Interviewer: What surface of the target does this binder cover?

Designer: A patch of strands and loops, bordered by helices, on small ribosomal subunit protein uS8 from the Parcubacteria group. The binder is an antibody Fv. All structures and outcomes here are computed predictions, untested by experiment.

Interviewer: The target sequence is: MDPIADMIVRIKNASDSKKKSVVFPHSKLKLTIADVLMKEGFIKSFSKKGKKLIKFIEVELIHTDGVPRIHGVERVSKSSKRIYQKSKDIRKVKSGMGALVLSTPKGIMTDKQARIENVGGEALFKVW

The starting antibody is: VH: QVQLQESGPGLVKPSETLSLTCTVSGFPLYILTVHWVRQAPGKGLEWLGVIDLFLKITYNTPFTSRLTISVDTSKNQFSLKLSSVTAADTAVYYCAREWDNALAHWGQGTLVTVSS VL: EIVLTQSPDFQSVTPKEKVTITCRASQSVGKDLHWYQQKPDQSPKLLIKHASELQSGIPSRFSGSGSGTDFTLTINSLEAEDAATYYCQQSKSERWTFGQGTKLEIK

Structure prediction before any mutation:
């Protein structure tokens, strides 16, 4: 399983189970994605945990009155077929209630930020 | 702007392992998909393989037993190793960044000569 | 493996003439065919993506067409600086391939 699919599935499953947090192995890409998810209001916070040789990311989840903030996740780009979108072709996710996370020349960002920055990128996953 | 630069030993003896690095600047390498391509003197371009940002590696079929592609994010480097080299492996080796399913950014290339 | 066969292998051309280079794929690649220019002692440069999408900074005299198995790169009015080797490349397969190249020289 690719590391990003693993990350977003772990976050989704922990959210469905009403857990306060979820832990998964650290990577720079995952840390950058967690930062984007926090800034867009899908997770409460994140932090690096563990020792110098074995590092993890702990993500704090959001629930309001027992309802998780994250309702669904969907991989878009895969190693077998990488999906790129130009800035003009990027569409809103769930009428703006969700986000498409992209890898762009200006960094990891959402569909909203990519349109503002007038950049396209590799469409990694959707979250709503 | 992303910049890619290959480096390696220049000369490698037959039967040994060729080792190259591709150093990335101007962009975080952990969000790049990078291909390796070589070109024997006077010959065409030959695709060797790719490592994507999901860390999956695909090798060109003739090289699956001899080729290793990897990444070291702490050094901002991609690496290529080719074992059991012969004179046929003499080439200019390129790393190139994939964008929109094409090779949009290329390093300047490094010549590796396999000779006694 | 998808084999790309270019034609011609070599062509000597006069400035201002129209030049056509073809690329034939051994099986359909849809629009997943790209063109590169390589001048002597330089790295390849992407000219055209997805059969016909001209890249930023590439002169408008370059164009591409085709889909499926048959593709064409056209230089509408050749200039001296266009002397180079041209390669097609497919990205349809998980394993990418290049054509053998077409070398253009100026008379």
């Amino acid at each position: 399983m690719d590391p990003i699919a693993d990350m977003i599935v772990r976050i989704k499953n922990a959210s469905d189970s009403k857990k306060k947090s979820v832990v998964f192995p650290h990577s720079k890409l995952k840390l950058t994605i967690a930062d984007v998810l926090m800034k867009e209001g899908f997770i409460k916070s994140f932090s690096k945990k563990g020792k110098k040789l074995i590092k993890f990311i702990e993500v704090e989840l959001i629930h309001t009155d027992g309802v998780p903030r994250i309702h669904g996740v969907e991989r878009v780009s895969k190693s077998s077929k990488r999906i790129y979108q130009k800035s003009k072709d990027i569409r809103k996710v769930k009428s703006g209630m969700g986000a498409l996370v992209l890898s762009t020349p200006k960094g990891i960002m959402t569909d909203k930020q990519a349109r503002i920055e007038n950049v396209g990128g590799e469409a990694l996953f959707k979250v709503w | 702007q992303v910049q890619l630069q290959e480096s390696g030993p220049g000369l490698v003896k037959p039967s040994e392992t060729l080792s190259l690095t591709c150093t990335v600047s101007g962009f975080p390498l952990y969000i790049l998909t990078v291909h390796w391509v070589r070109q024997a003197p006077g010959k065409g371009l030959e695709w060797l393989g790719v490592i994507d940002l999901f860390l999956k590696i695909t090798y060109n079929t003739p090289f699956t037993s001899r080729l290793t592609i990897s990444v070291d994010t702490s050094k901002n480097q991609f690496s290529l190793k080719l074992s059991s080299v012969t004179a046929a492996d003499t080439a200019v080796y390129y790393c190139a960044r994939e964008w929109d399913n094409a090779l949009a950014h290329w390093g300047q290339g490094t010549l590796v000569t396999v000779s006694s | 493996e998808i084999v790309l066969t270019q034609s011609p292998d070599f062509q000597s051309v006069t400035p201002k003439e129209k030049v056509t280079i073809t690329c034939r794929a051994s099986q359909s690649v849809g629009k997943d065919l790209h063109w590169y220019q390589q001048k002597p002692d330089q790295s390849p440069k992407l000219l055209i993506k997805h059969a016909s999408e001209l890249q930023s900074g590439i002169p408008s005299r370059f164009s591409g067409s085709g889909s499926g198995t048959d593709f064409t790169l056209t230089i509408n009015s050749l200039e001296a600086e266009d002397a180079a080797t041209y390669y097609c490349q497919q990205s349809k397969s998980e394993r990418w391939t290049f054509g053998q190249g077409t070398k253009l020289e100026i008379k």

Binder residues carry HC for heavy chain or LC for light chain, with sequential numbering along each, and the template is the best design so far. The first trial is HC D100->N, at an aspartate that only grazes target Y84. Is this variant expected to bind less well than the starting template?

Designer: Yes, weaker binding is predicted, and the variant has no reliable placement on the target. That faint contact hardly explains it. Asparagine is about the same size but neutral, so the negative charge may matter. The aspartate stays.

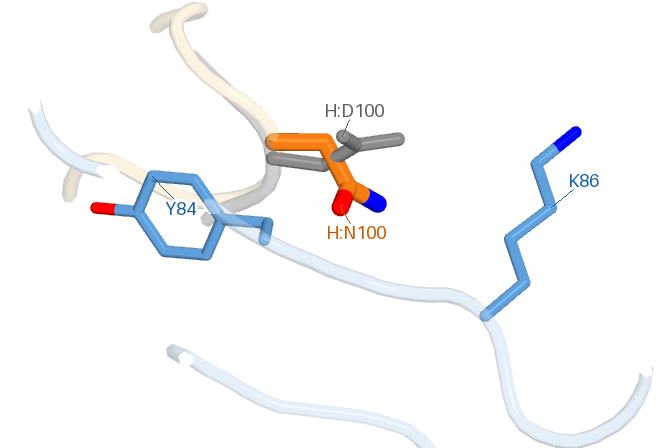
HC D100->N, with the old side chain in gray, the new one in orange, and target Y84 and K86 in blue. These views use one predicted model apiece and draw its polar contacts as dashes; only those that persist from model to model count as bonds in the text.

Interviewer: Next door, HC N101 rests against target Y84. Does HC N101->I improve predicted affinity?

Designer: No, predicted affinity drops, so the template is unchanged. The pose is too uncertain to read contacts from. Perhaps a branched, nonpolar side chain fits poorly where a small amide can offer hydrogen bonds.

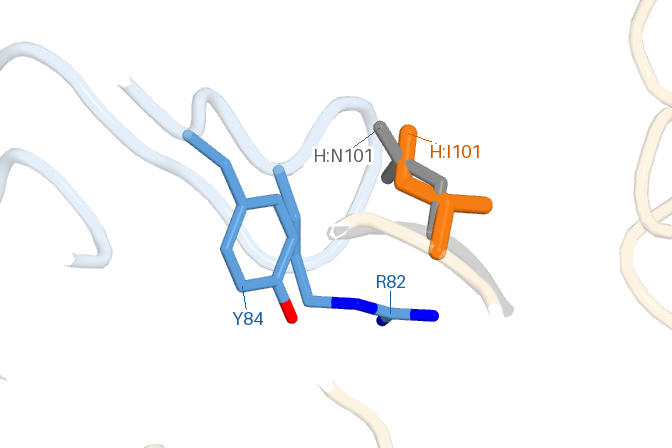
HC N101->I beside target R82 and Y84.

Interviewer: HC F54, in CDR-H2, lies against target D2, I4, S77, K78 and L124. Which direction does computed affinity move with HC F54->R?

Designer: Upward, in the prediction, and this becomes the template. Arginine gives up target I4 and L124, keeps D2, S77 and K78, and adds P3. It forms salt bridges with target D2 and E122 and hydrogen bonds to S77, including its backbone. The likely gain is that these acidic and polar groups now have a partner, which a phenyl ring cannot provide.

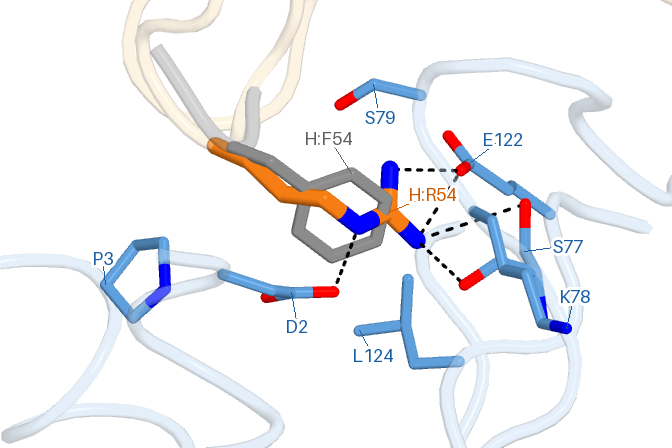
HC F54->R among target D2, P3, S77, K78, E122 and L124.

Interviewer: With that arginine bridging target D2 and E122, is HC R54->H expected to give the target a stronger partner?

Designer: No, a weaker one is predicted. Histidine touches target D2 and hydrogen bonds to R75 and E122, but the salt bridges go, and HC W99 loses contact with target Y84. Being shorter and mostly neutral, it probably cannot replace the reach and charge of arginine, which stays.

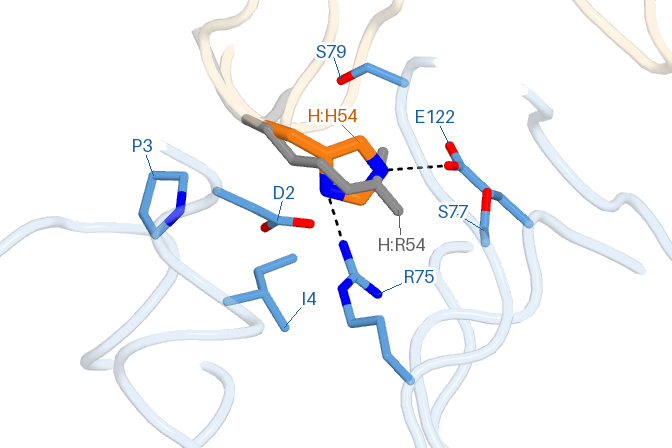
HC R54->H with target D2, R75, S77 and E122.

Interviewer: HC T33, in CDR-H1, sits against target R82. Should I expect HC T33->L to leave binding intact, or change it?

Designer: Expect a large change for the worse, with no dependable pose. Target R82 also pairs with HC D52 and HC E98, so the bulkier leucine may crowd a tightly arranged charged site. Threonine is kept.

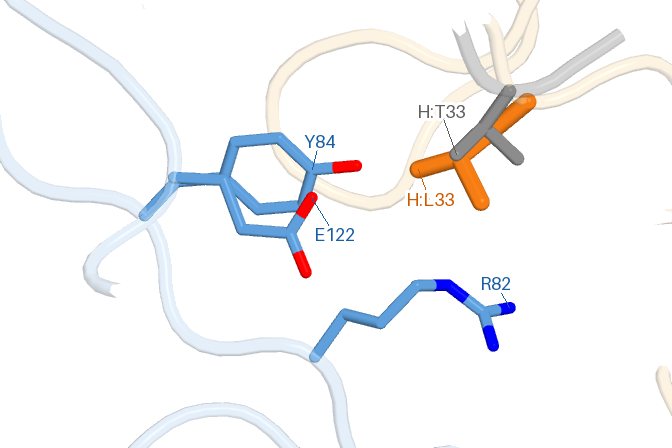
HC T33->L near target R82, Y84 and E122.

Interviewer: In the same loop, HC I31 contacts target I108. Would the HC I31->E variant be expected to bind less well than the template?

Designer: Yes, much weaker binding is predicted, and the substitution is dropped. No convincing bound arrangement emerges. A plausible cause is the cost of stripping water from a carboxylate to set it against a hydrophobic side chain.

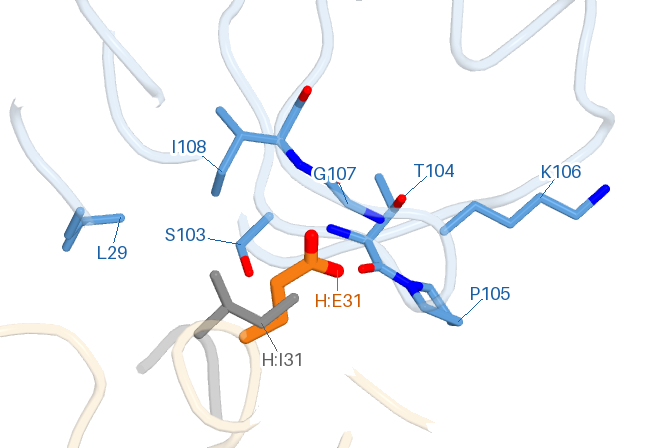
HC I31->E laid onto the template's pose, with target L29, S103, T104 and I108.

Interviewer: LC K92, in CDR-L3, makes no consistent contact with the target. Does LC K92->Y improve modelled affinity?

Designer: Yes, predicted affinity improves, and tyrosine joins HC R54 in the template. It only brushes target K81, too little to explain the gain. Removing a positive charge near that lysine may ease repulsion, but that is an inference.

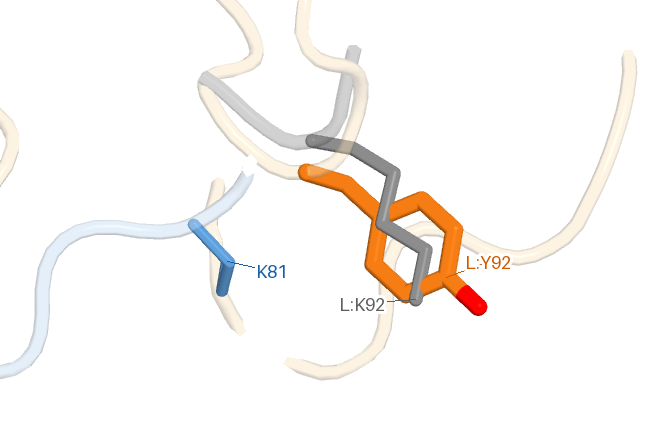
LC K92->Y beside target K81.

Interviewer: In this template HC R54 still pairs with target D2 and E122 and hydrogen bonds to S77. Which way does predicted affinity move with the reversion HC R54->F?

Designer: Sharply downward, as computed. The ring regains target I4 and L124 but makes none of those polar bonds, and elsewhere a salt bridge between HC D100 and target K86 disappears. Hydrophobic contact seems a poor trade here, so arginine remains.

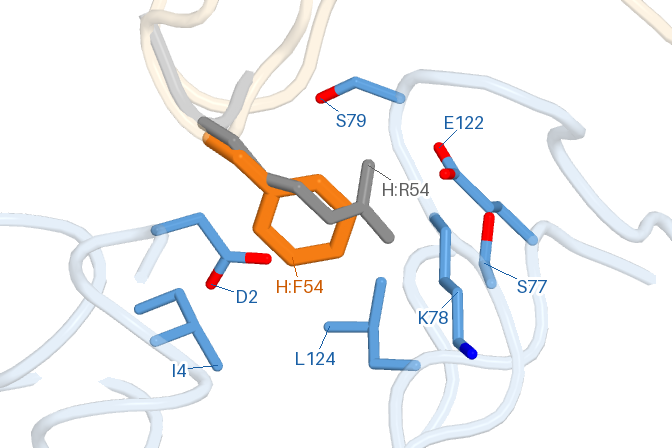
HC R54->F among target D2, I4, S77, K78, E122 and L124.

Interviewer: Take HC D100, then, with its salt bridge to target K86. Should I expect HC D100->K to preserve binding or change it?

Designer: Expect it to change greatly for the worse. The variant cannot be placed with confidence, but lysine would turn an attraction to target K86 into a repulsion. That reading agrees with the asparagine trial, and the template keeps its aspartate.

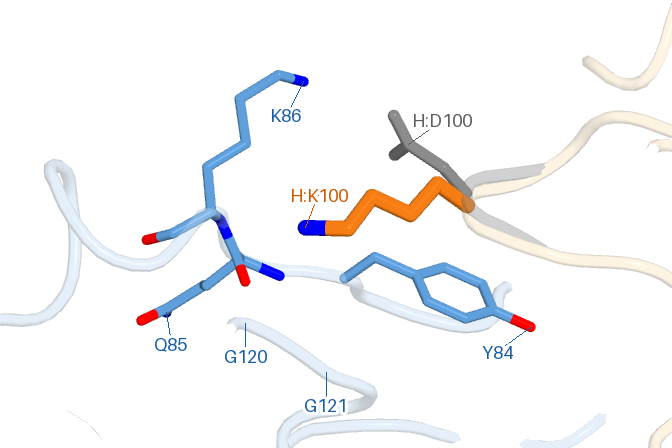
HC D100->K laid onto the template's pose, with target Y84, Q85 and K86.

Interviewer: HC I31 now makes only glancing contact with target L29, S103, T104 and I108. Is HC I31->L expected to make a stronger partner than the template?

Designer: Yes, a stronger partner is predicted, and leucine is carried forward. It settles more firmly against target I108. It is about as hydrophobic as isoleucine but branches farther from the backbone, so the benefit is probably one of shape, at a spot that appears to reject glutamate's charge.

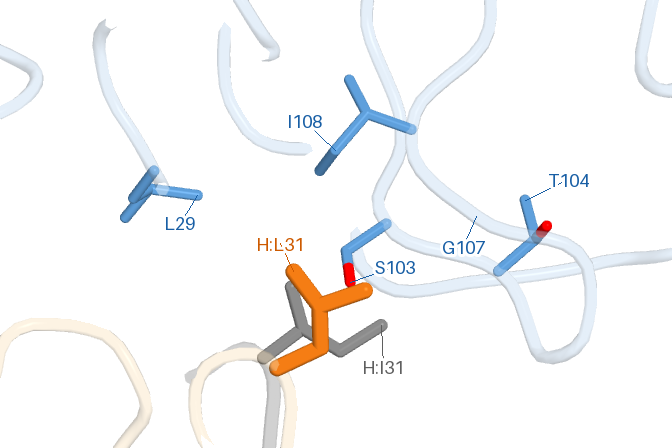
HC I31->L with target L29, S103, T104 and I108.

Interviewer: HC D100 is still paired with target K86. Would the HC D100->L variant be expected to bind less well than the template?

Designer: Yes, far weaker binding is predicted, with no trustworthy pose, so the template stands. Asparagine, lysine and leucine differ widely, yet all lack the negative charge, which is the simplest explanation for their shared decline.

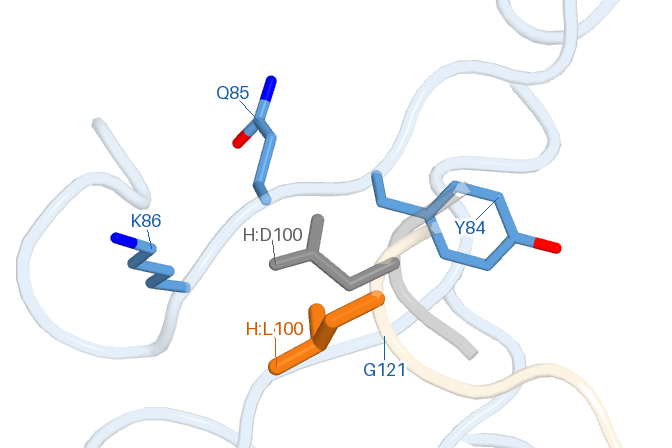
HC D100->L near target Y84, Q85, K86 and G121.

Interviewer: HC Y30 lies along a target helix, touching K28 and L29 and hydrogen bonding to T32. Does HC Y30->E improve predicted affinity?

Designer: No, modelled affinity drops. Glutamate keeps contact with target K28 and forms a salt bridge to it, but loses L29 and T32. The charge pair apparently does not repay the loss of the ring's surface and its hydroxyl. Tyrosine is retained.

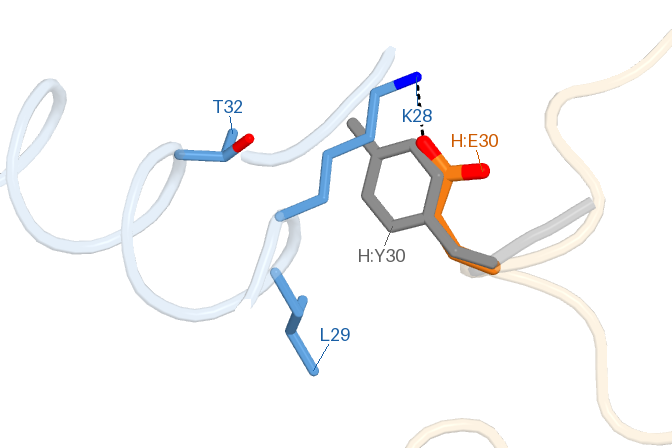
HC Y30->E beside target K28, L29 and T32.

Interviewer: With HC L31 in the template, HC R54 keeps its bonds to target D2, E122 and S77. Which direction does computed affinity take with HC R54->F in this setting?

Designer: Downward again in the prediction, though less steeply than in the earlier reversion. Phenylalanine rests on target D2, I4, R75 and L124 without those bonds. HC D52 also loses its salt bridge to target R82, and HC W99 its contact with target G120. Arginine stays, and its advantage across templates suggests that its polar bonds are what count.

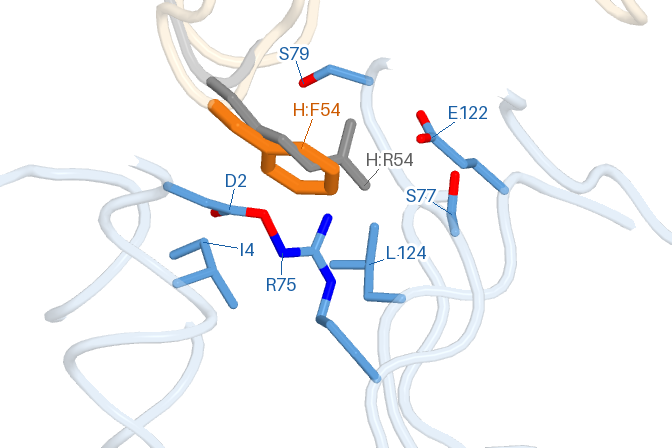
HC R54->F with target D2, I4, R75, S77, E122 and L124.

Interviewer: HC E98, in CDR-H3, lies against target R82 and Y84, with a salt bridge to the former and a hydrogen bond to the latter. Should I expect HC E98->D to leave binding intact, or change it?

Designer: Expect much worse binding, so glutamate stays. Aspartate still pairs with target R82 but no longer reaches Y84. HC T33 loses its contact with target R82, and HC D52 its salt bridge there, while HC D100 gains contact with target Y84 and loses its bridge to K86. Shortening the side chain by one carbon seems to disturb the surrounding network, even with the charge preserved.

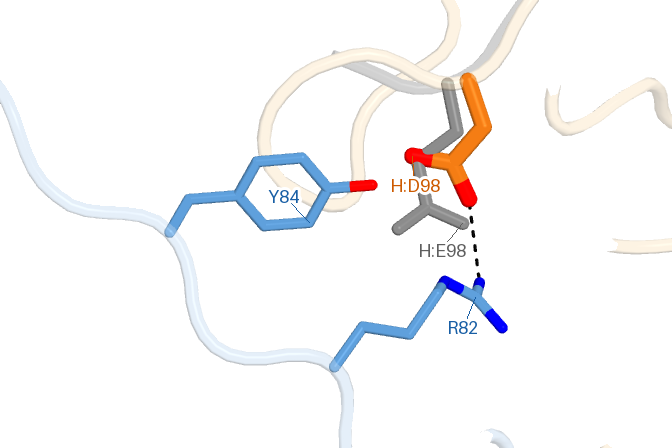
HC E98->D with target R82 and Y84.

Interviewer: Back at HC Y30, which touches target K28, L29 and T32, is HC Y30->N expected to give the target a stronger partner?

Designer: No, a far weaker one is predicted, and it is not kept. Asparagine makes no lasting contact with the target. HC D52 also stops resting on target S79 and loses its bridge to R82, and HC R54 loses its bridge to target D2. Tyrosine probably anchors this edge of the interface, a role that glutamate partly fills and the shorter asparagine does not.

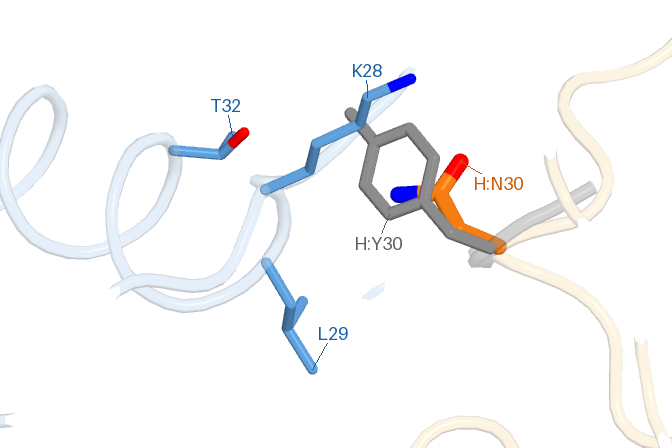
HC Y30->N beside target K28, L29 and T32.

Interviewer: Which design is best overall?

Designer: The one carrying HC I31->L + HC F54->R + LC K92->Y, which is predicted to bind far better than the start and has a confidently modelled interface. Its sequence is: VH: QVQLQESGPGLVKPSETLSLTCTVSGFPLYLLTVHWVRQAPGKGLEWLGVIDLRLKITYNTPFTSRLTISVDTSKNQFSLKLSSVTAADTAVYYCAREWDNALAHWGQGTLVTVSS VL: EIVLTQSPDFQSVTPKEKVTITCRASQSVGKDLHWYQQKPDQSPKLLIKHASELQSGIPSRFSGSGSGTDFTLTINSLEAEDAATYYCQQSYSERWTFGQGTKLEIK

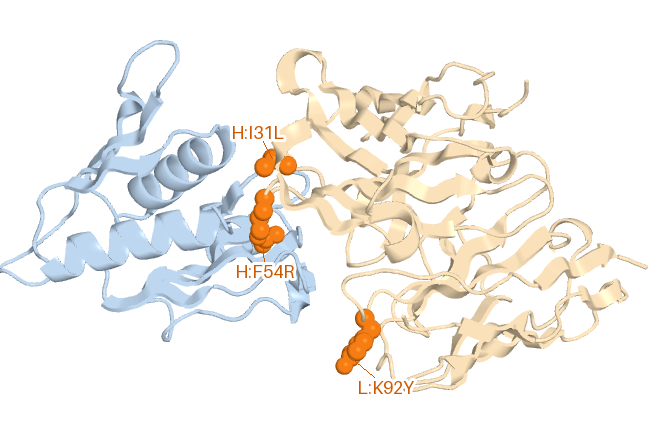
The whole final complex, with the target in pale blue, the binder in pale orange, and the side chains that differ from the start as orange spheres.

Interviewer: What does this target want from a binder?

Designer: The predictions favor charges matched site by site, on side chains with enough reach. That means arginine at HC 54 for target D2, E122 and S77, glutamate at HC 98 for target R82 and Y84, and aspartate at HC 100 for target K86. Around these they favor tyrosine at HC 30 along the helix, leucine at HC 31 against target I108, small polar residues at HC 33 and HC 101, and tyrosine over lysine at LC 92.

The modelled interface also includes HC F27 and HC W99 against target P105, and salt bridges from HC D52, LC D32 and LC E53 to target R82, K81 and K86 respectively, though no trial tests those positions.

The predictions disfavor removing the charge at HC 54 or HC 100, placing an acid at HC 31, putting larger hydrophobic residues at HC 33 or HC 101, trading the ring at HC 30 for a smaller polar group, and shortening the acid at HC 98.